# Substitutions in a nanobody against a Novosphingobium toxin

The target was a toxin from Novosphingobium, or possibly one domain of it. The site combined a strand (V3 to F6) with helical surfaces carrying hydrophobic residues (V11, L14, A15, W18) and several arginines (R8, R35, R38, R42).

Target sequence: MRVLEFSRAAVADLARIWRYSSANWGAQQADCYARELRYACRQLADGRKIGRMTIAQDGMFKLRSGAHMIYYRMTTKQVTVIRVLHAKQDVDRHL

Starting nanobody (VHH): QVQLQESGGGLVQAGGSLRLSCAASGRTFSNYDIGWFRQAPGKEREFVATVGGTLGYRVYADFVKGRFTLSRDNAKNMVYLQMNSLKPEDTAVYYCGAIREGPILDSVERVAYWGQGTQVTVSS

A model of the two together, with the target as the first chain:
């Protein structure tokens, strides 16, 4: 079982996603969606899900969860979530 | 309600190590994220690190990453902050805080319950 860590940028991404979701669908729905994103991150650390390798950076993986893409790095002992970006928005960034 | 008590602070020379403990009481400890924060004289309380309750995730402030390590023991209602390679600028009162799980992982404003703090002093 790997340790799950979030970068400060990923924390900021999750907060931004929550605020957007709360404004559009209310706090209860935003909480539910945010928990689903974090649970997907836990599943990556547990080995229950495996993302795809990205071409943009060596050692970076991505996993779709809802409307967002989770970008992470992985070692034998740790998963580090680097960013959580909207799936359509991140196409132009070429991570 | 949750009550928190920090321990393990003290005086240490630069380069040294301390292990802080946060003991919690309350039936719902595992439902809270537990954060460490610090406050130096004349400064605002600032985020140090958080360990998640149910999901077990960790977040570290950029200035302490690589030197500090969190661990959590839900069976004992304990959170530990191992602090290595301490510097004089790490001198502060260190607080643990209980945060209801949510999207904002490092905000002082989301702390529902504070401990009383433990002094860490790092001499040159």
């Amino acid at each position: 079982m790997r340790v799950l860590e979030f970068s400060r940028a990923a924390v900021a991404d999750l907060a931004r996603i929550w605020r957007y979701s709360s404004a559009n669908w209310g706090a209860q729905q935003a909480d539910c969606y945010a928990r689903e994103l974090r649970y997907a991150c836990r599943q990556l650390a547990d080995g229950r899900k495996i993302g795809r390798m990205t071409i943009a950076q060596d050692g970076m993986f991505k996993l779709r969860s809802g409307a967002h893409m989770i970008y992470y790095r992985m070692t034998t002992k740790q998963v580090t979530v680097i960013r959580v970006l909207h799936a359509k928005q991140d196409v132009d960034r070429h991570l | 309600q949750v009550q928190l008590q920090e321990s393990g602070g003290g005086l240490v020379q630069a380069g040294g190590s301390l292990r802080l403990s946060c003991a919690a009481s309350g039936r719902t400890f595992s439902n809270y994220d537990i954060g460490w924060f610090r406050q130096a004289p004349g400064k605002e309380r600032e985020f140090v690190a958080t360990v998640g309750g149910t999901l077990g995730y960790r977040v570290y402030a950029d200035f302490v990453k690589g030197r500090f390590t969190l661990s959590r023991d839900n069976a004992k209602n304990m959170v530990y902050l191992q602090m290595n390679s301490l510097k004089p600028e790490d001198t502060a009162v260190y607080y643990c805080g209980a945060i209801r799980e949510g999207p904002i992982l490092d905000s002082v404003e989301r702390v529902a319950y504070w401990g009383q703090g433990t002094q860490v002093t790092v001499s040159s």

Numbering runs sequentially along each chain, without an antibody scheme. All structures and effects on binding here were computed, and none has been tested experimentally.

Initially, the nanobody's CDR2 paired with the target strand, while CDR3 lay against the helices. Each mutant was built on, and compared with, the best design up to that point, called the working design.

## N31→T, G56→D and G102→F

Together, these substitutions were predicted to be helpful, and the mutant became the working design. In CDR3, G102 had hydrogen-bonded to target R38 through the backbone, whereas the phenylalanine rested against A34 and R38. In CDR2, D56 took over from L55 a backbone hydrogen bond to target R42. Position 31, in CDR1, had no lasting contact either way. Added packing may have helped, but no single substitution could be credited.

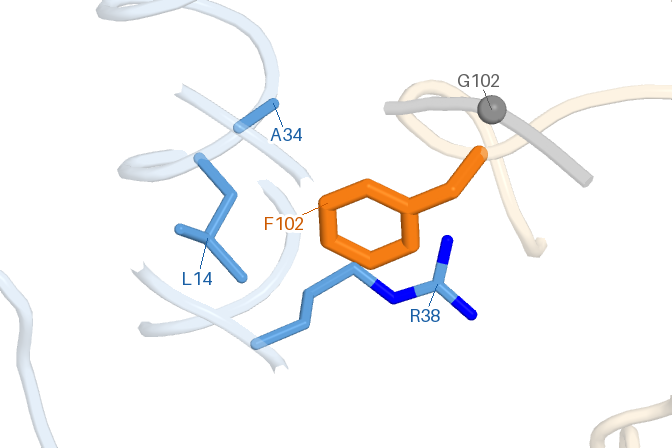
G102→F near target L14, A34 and R38, with the old side chain gray, the new one orange and target residues blue. The close-ups each come from a single predicted structure, whose polar contacts are dashed; the text follows the consensus of the predictions, so the two can differ.

## R58→Y

This CDR2 substitution was predicted to be harmless but no improvement, so R58 stayed. Tyrosine kept the backbone hydrogen bonds to target L4 and F6 and added contact with V3. Strand pairing uses main-chain atoms, which probably explained the tolerance in this design.

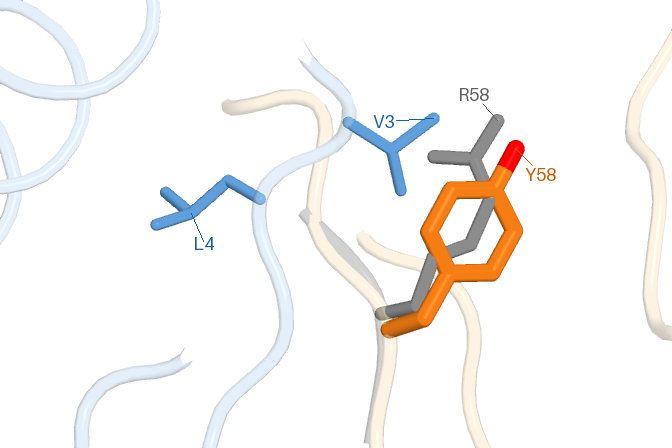
R58→Y beside target V3 and L4.

## L105→R

Predicted binding was weaker. L105, in CDR3, had only grazed target V11, while the arginine came close to target R19. Repulsion between the positive charges was the likely cost.

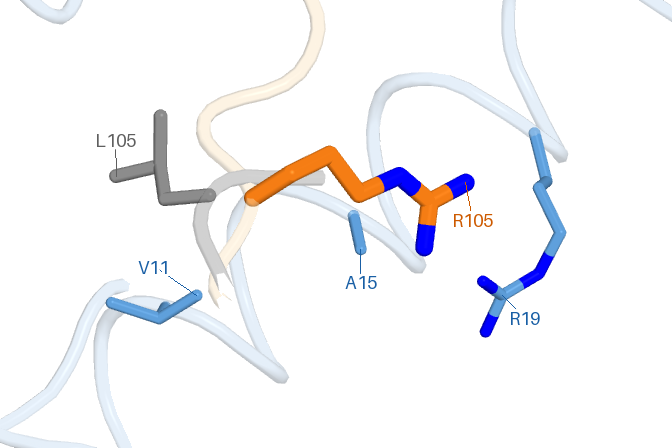
L105→R with target V11, A15 and R19.

## Y57→R

Arginine here was predicted to be very harmful. Y57, in CDR2, had lain against target L4, F6 and R38 and hydrogen-bonded to R38. The mutant could not be placed reliably, but a flexible cation seemed a poor replacement for a ring between hydrophobic residues and another arginine.

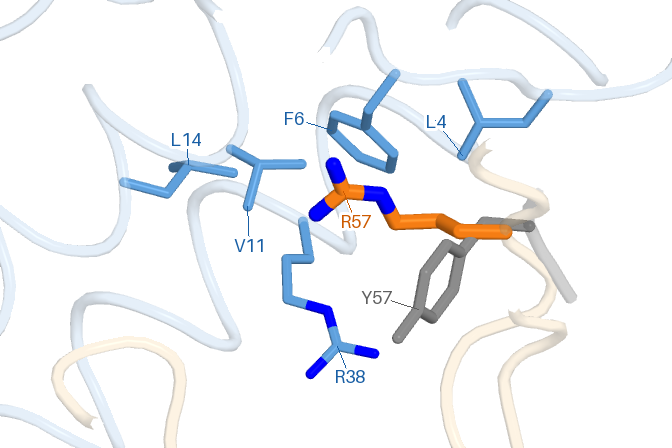
Y57→R laid onto the earlier pose, with target L4, F6, V11, L14 and R38.

## L55→V, V59→L and P103→V

This combination gave much weaker predicted binding. Binder L55 had touched target R38 and R42, V59 had touched V11, and P103 had touched W18. All the replacements remained hydrophobic, so shape may have been the problem, but no dependable binding geometry emerged and the blame could not be divided.

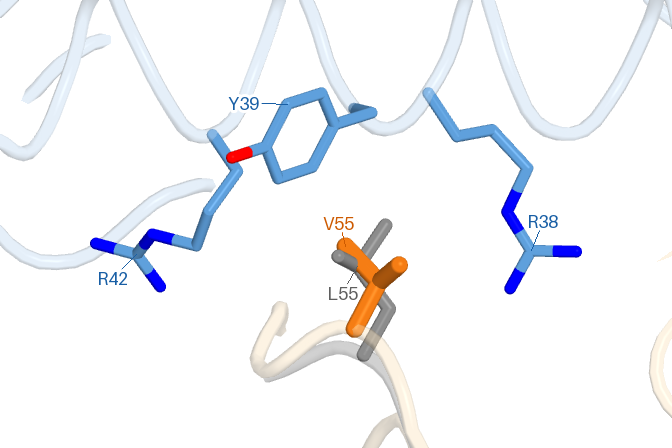
L55→V near target R38, Y39 and R42.

## V59→M

Methionine was predicted to be very harmful. It still contacted target V11, as valine had, so the contacts alone did not explain the loss. This CDR2 position may have needed a compact, branched side chain.

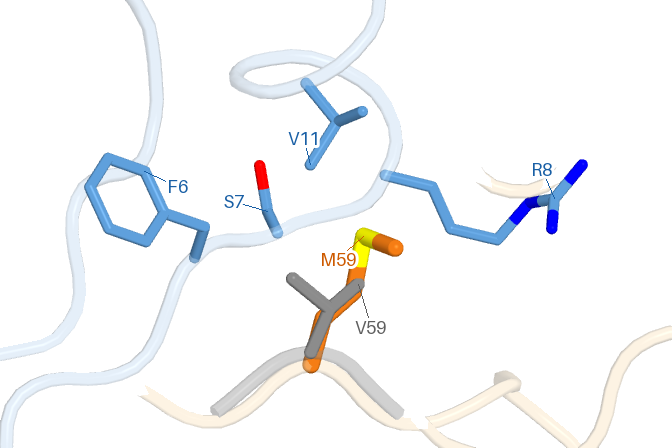
V59→M with target F6, S7, R8 and V11.

## V59→Q

With glutamine, predicted binding was much weaker, and the model found no trustworthy placement. Glutamine is longer than valine and polar, both plausible drawbacks beside target V11.

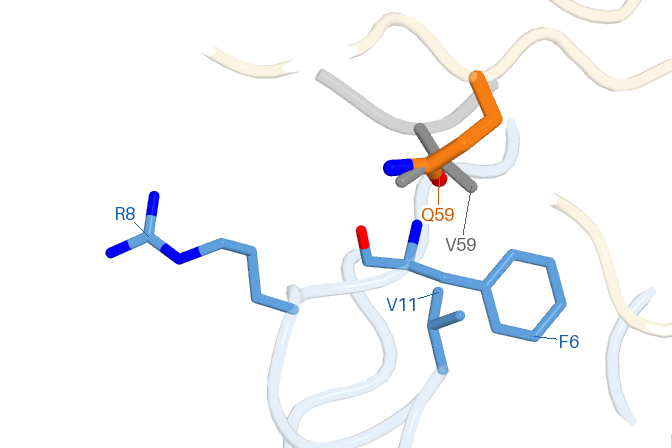
V59→Q with target F6, R8 and V11.

## V59→W

Tryptophan was also predicted to be very harmful, leaving the binding geometry uncertain. Every replacement tried for valine was larger, which suggested limited room next to target V11, whatever the polarity.

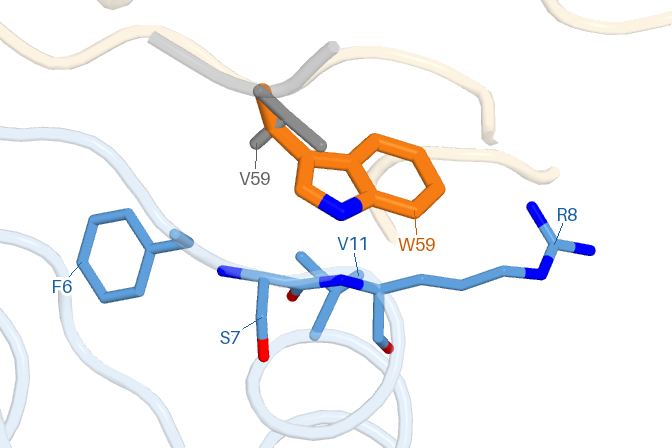
V59→W with target F6, S7, R8 and V11.

## Y57→L

Predicted binding fell sharply. Leucine still touched target L4, F6 and R38 but could not make tyrosine's hydrogen bond to R38, and the backbone bond to target R42 passed from binder D56 back to L55. Since both arginine and leucine did poorly, the site probably favored tyrosine's flat ring, perhaps with its hydroxyl.

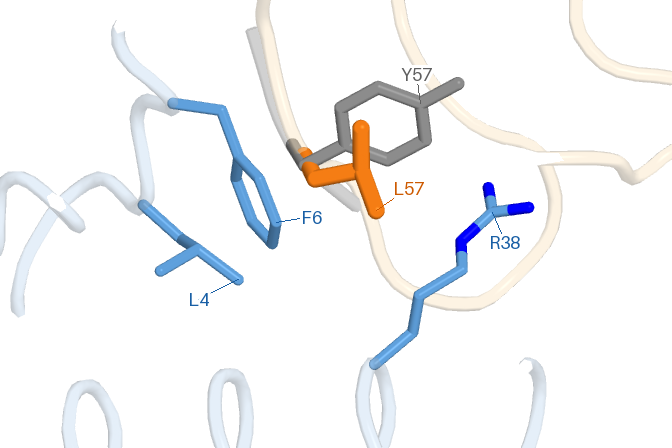
Y57→L against target L4, F6 and R38.

## R58→K, E101→I and P103→I

These substitutions were jointly predicted to be very harmful. Binder R58 had paired with the target strand, E101 had formed a salt bridge with target R35, and P103 had touched W18. Isoleucine cannot form that bridge, but without a reliable model of the complex, this remained only one possible cause.

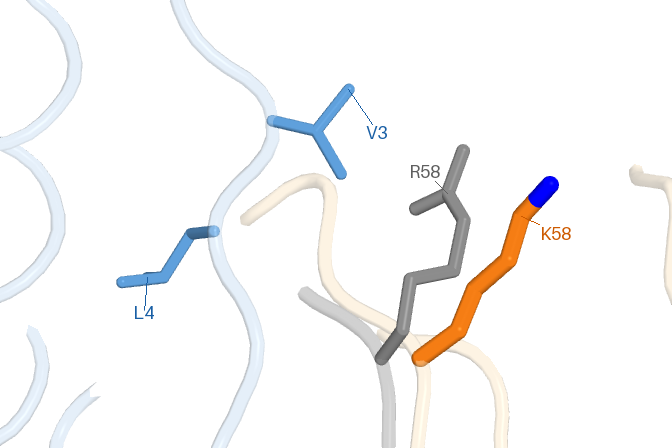
R58→K beside target V3 and L4.

## P103→L

Predicted binding was stronger, and this mutant became the working design. Proline had touched target W18, whereas leucine reached F6, V11, L14 and R38. CDR3 rearranged around it, with binder I104 taking over W18 and F102 moving from A34 and R38 to V11. Fuller coverage of the hydrophobic patch, perhaps allowed by a freer backbone, apparently outweighed a lost salt bridge between binder D33 and target R38.

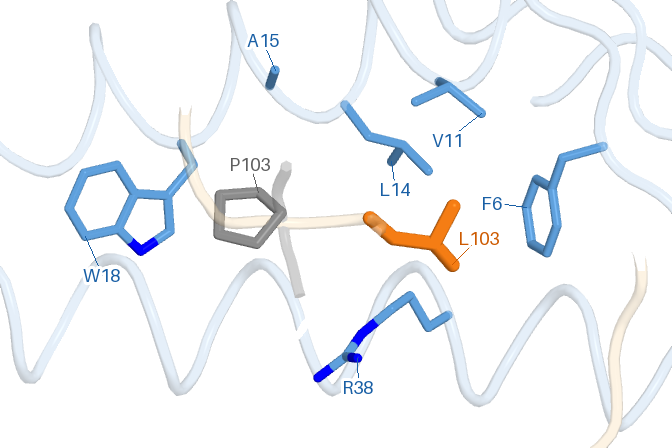
P103→L among target F6, V11, L14, A15, W18 and R38.

## D106→F

This CDR3 substitution was predicted to be very harmful. D106 had formed a salt bridge with target R19 in the working design, and phenylalanine offered contact with V11 instead. The nanobody shifted, and its L103 lost target F6 and L14. The new packing seemingly could not replace the charge pair.

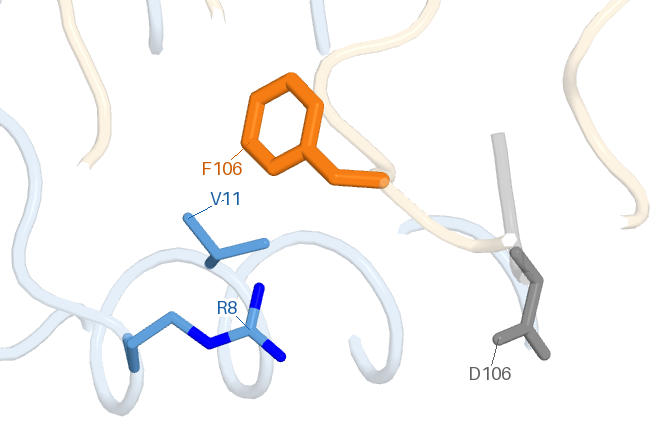
D106→F with target R8 and V11, the old binder laid onto the new pose.

## R58→Y with L103 present

This time, tyrosine gave weaker predicted binding. It again preserved the strand pairing and touched target V3, but the nanobody shifted, and its L103 left F6 and L14 for W18. Tolerance at position 58 thus appeared to depend on the rest of the design.

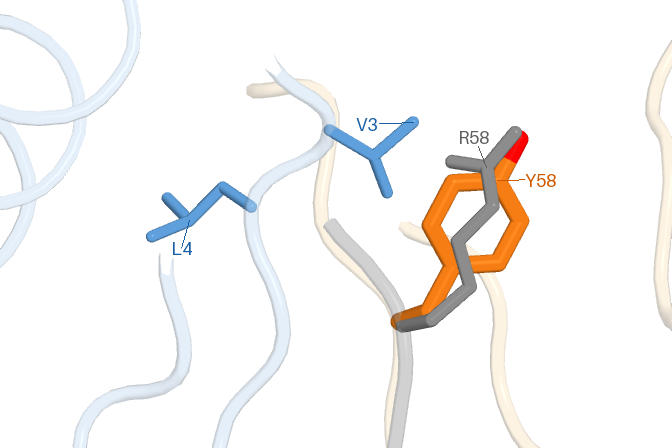
R58→Y beside target V3 and L4.

## R110→D

The charge reversal was predicted to be harmful. Neither residue at this CDR3 position made lasting target contact, yet the nanobody moved, its F102 trading target V11 for W18 and its L103 leaving F6 and L14. The effect was presumably indirect, and the contacts did not settle why it was unfavorable.

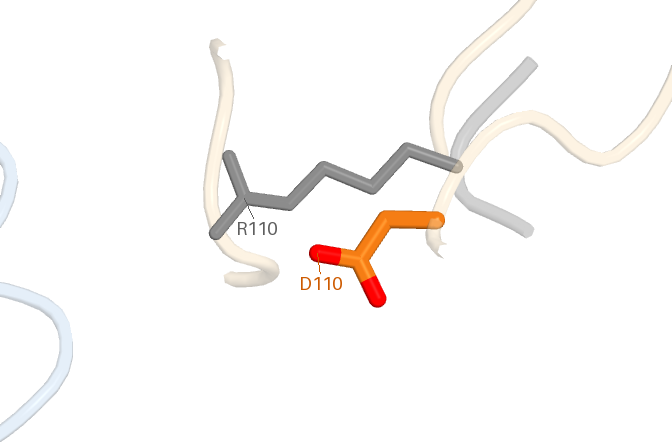
R110→D, with no target residue close enough to draw.

## I99→R

This substitution was predicted to be helpful and was carried into the working design. Neither side chain held a target contact, but CDR3 rearranged: E101 regained its salt bridge with target R35, F102 moved to W18, and L103 gained A15 while leaving F6 and L14. Arginine may have reshaped the loop. However, R110→D had produced similar changes with the opposite outcome, so these contacts were an incomplete explanation.

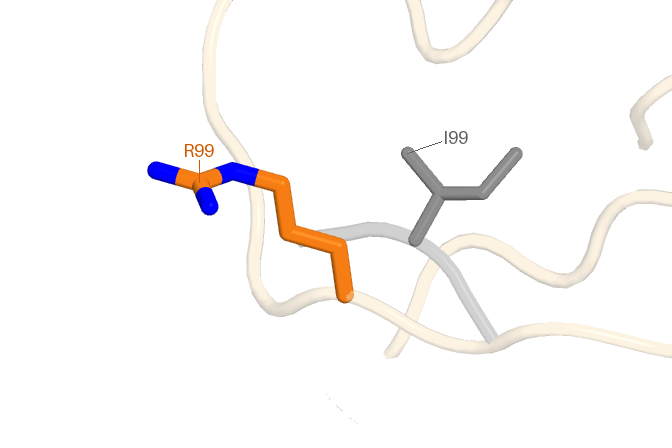
I99→R, with no target residue close enough to draw.

## F102→Q

Glutamine weakened predicted binding. It exchanged phenylalanine's contact with target W18 for a hydrogen bond to D31 and a backbone bond to R38, while binder E101 lost its bridge to R35. Exposed hydrogen bonds compete with water and probably repaid less than the aromatic packing had.

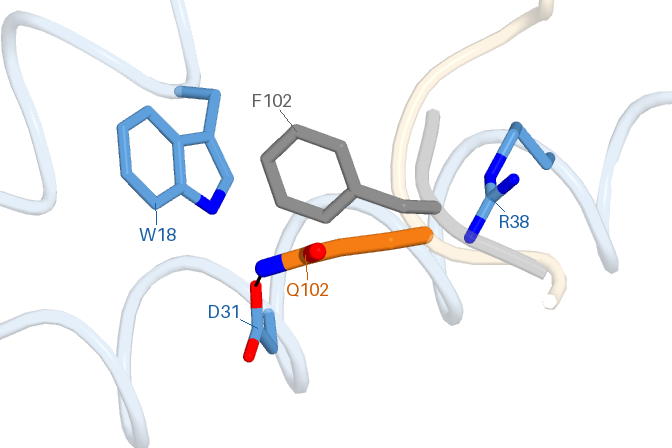
F102→Q with target W18, D31 and R38.

## Y57→V, R58→T and D106→Y

Predicted binding was much weaker for this mutant, which could not be positioned with confidence. It removed the ring against target L4 and F6, altered the strand-pairing residue, and deleted the acid now bridging to target R8. Earlier results made positions 57 and 106 both plausible contributors.

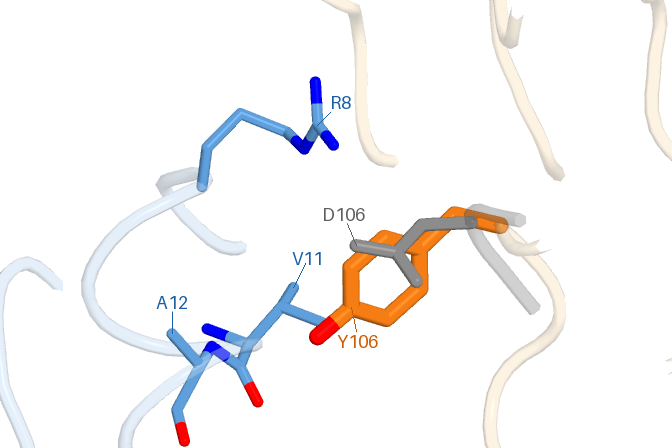
D106→Y laid onto the earlier pose, with target R8, V11 and A12.

## D106→Y

Alone, this substitution was predicted to be harmful, though less so than the combination. Tyrosine kept aspartate's contact with target V11 but lost the salt bridge to R8, and binder E101 lost its bridge to R35. As with phenylalanine, a ring seemed unable to stand in for an acid near the target's arginines.

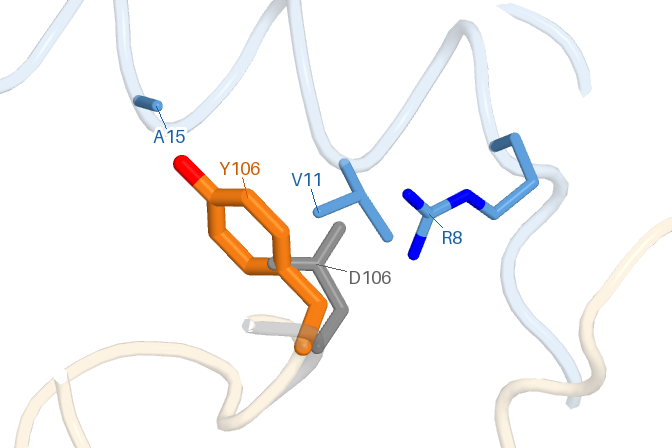
D106→Y with target R8, V11 and A15.

## L103→F

Predicted binding was weaker with phenylalanine. It touched target A15 and W18 as leucine had, but lost the backbone hydrogen bond to R38. Binder I104 also lost target L14, and E101 lost R35, suggesting that the larger ring displaced its neighbors.

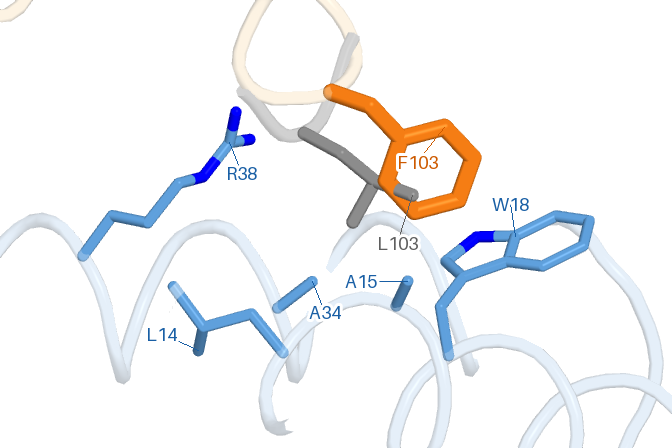
L103→F among target L14, A15, W18, A34 and R38.

## The final design and what the target favors

The best design overall was the I99→R mutant, which also carried N31→T, G56→D, G102→F and P103→L. Its interface was modeled confidently, and its predicted binding was much stronger than the starting nanobody's.

Final sequence: QVQLQESGGGLVQAGGSLRLSCAASGRTFSTYDIGWFRQAPGKEREFVATVGGTLDYRVYADFVKGRFTLSRDNAKNMVYLQMNSLKPEDTAVYYCGARREFLILDSVERVAYWGQGTQVTVSS

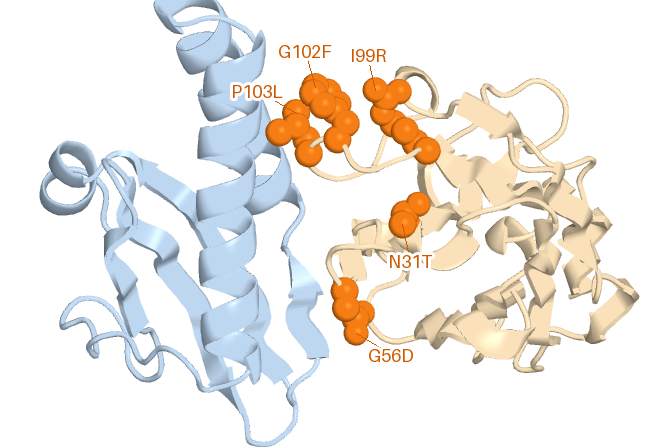
The final complex, with the target pale blue, the binder pale orange and side chains that differ from the start as orange spheres.

Along the target strand, the predictions favored a CDR2 with tyrosine at 57 against L4 and F6, and backbone pairing through 58, where arginine was the safer choice. They also favored compact valine at 59, although it made no steady contact in the final model.

On the helices, they favored hydrophobic CDR3 residues of suitable size: F102 against target W18, and L103 against A15 and W18. Binder I104, never varied, covered F6, V11 and L14. Acids complemented the surrounding arginines, with D106 paired to R8 and E101, never tested alone, to R35 and R38. Arginine was preferred at 99 and 110 despite making no lasting contact.

The changes to avoid, according to the predictions, were replacing Y57, enlarging V59 or L103, trading F102 for a polar residue like glutamine, swapping D106 for an aromatic, and putting a positive charge at 105 near target R19.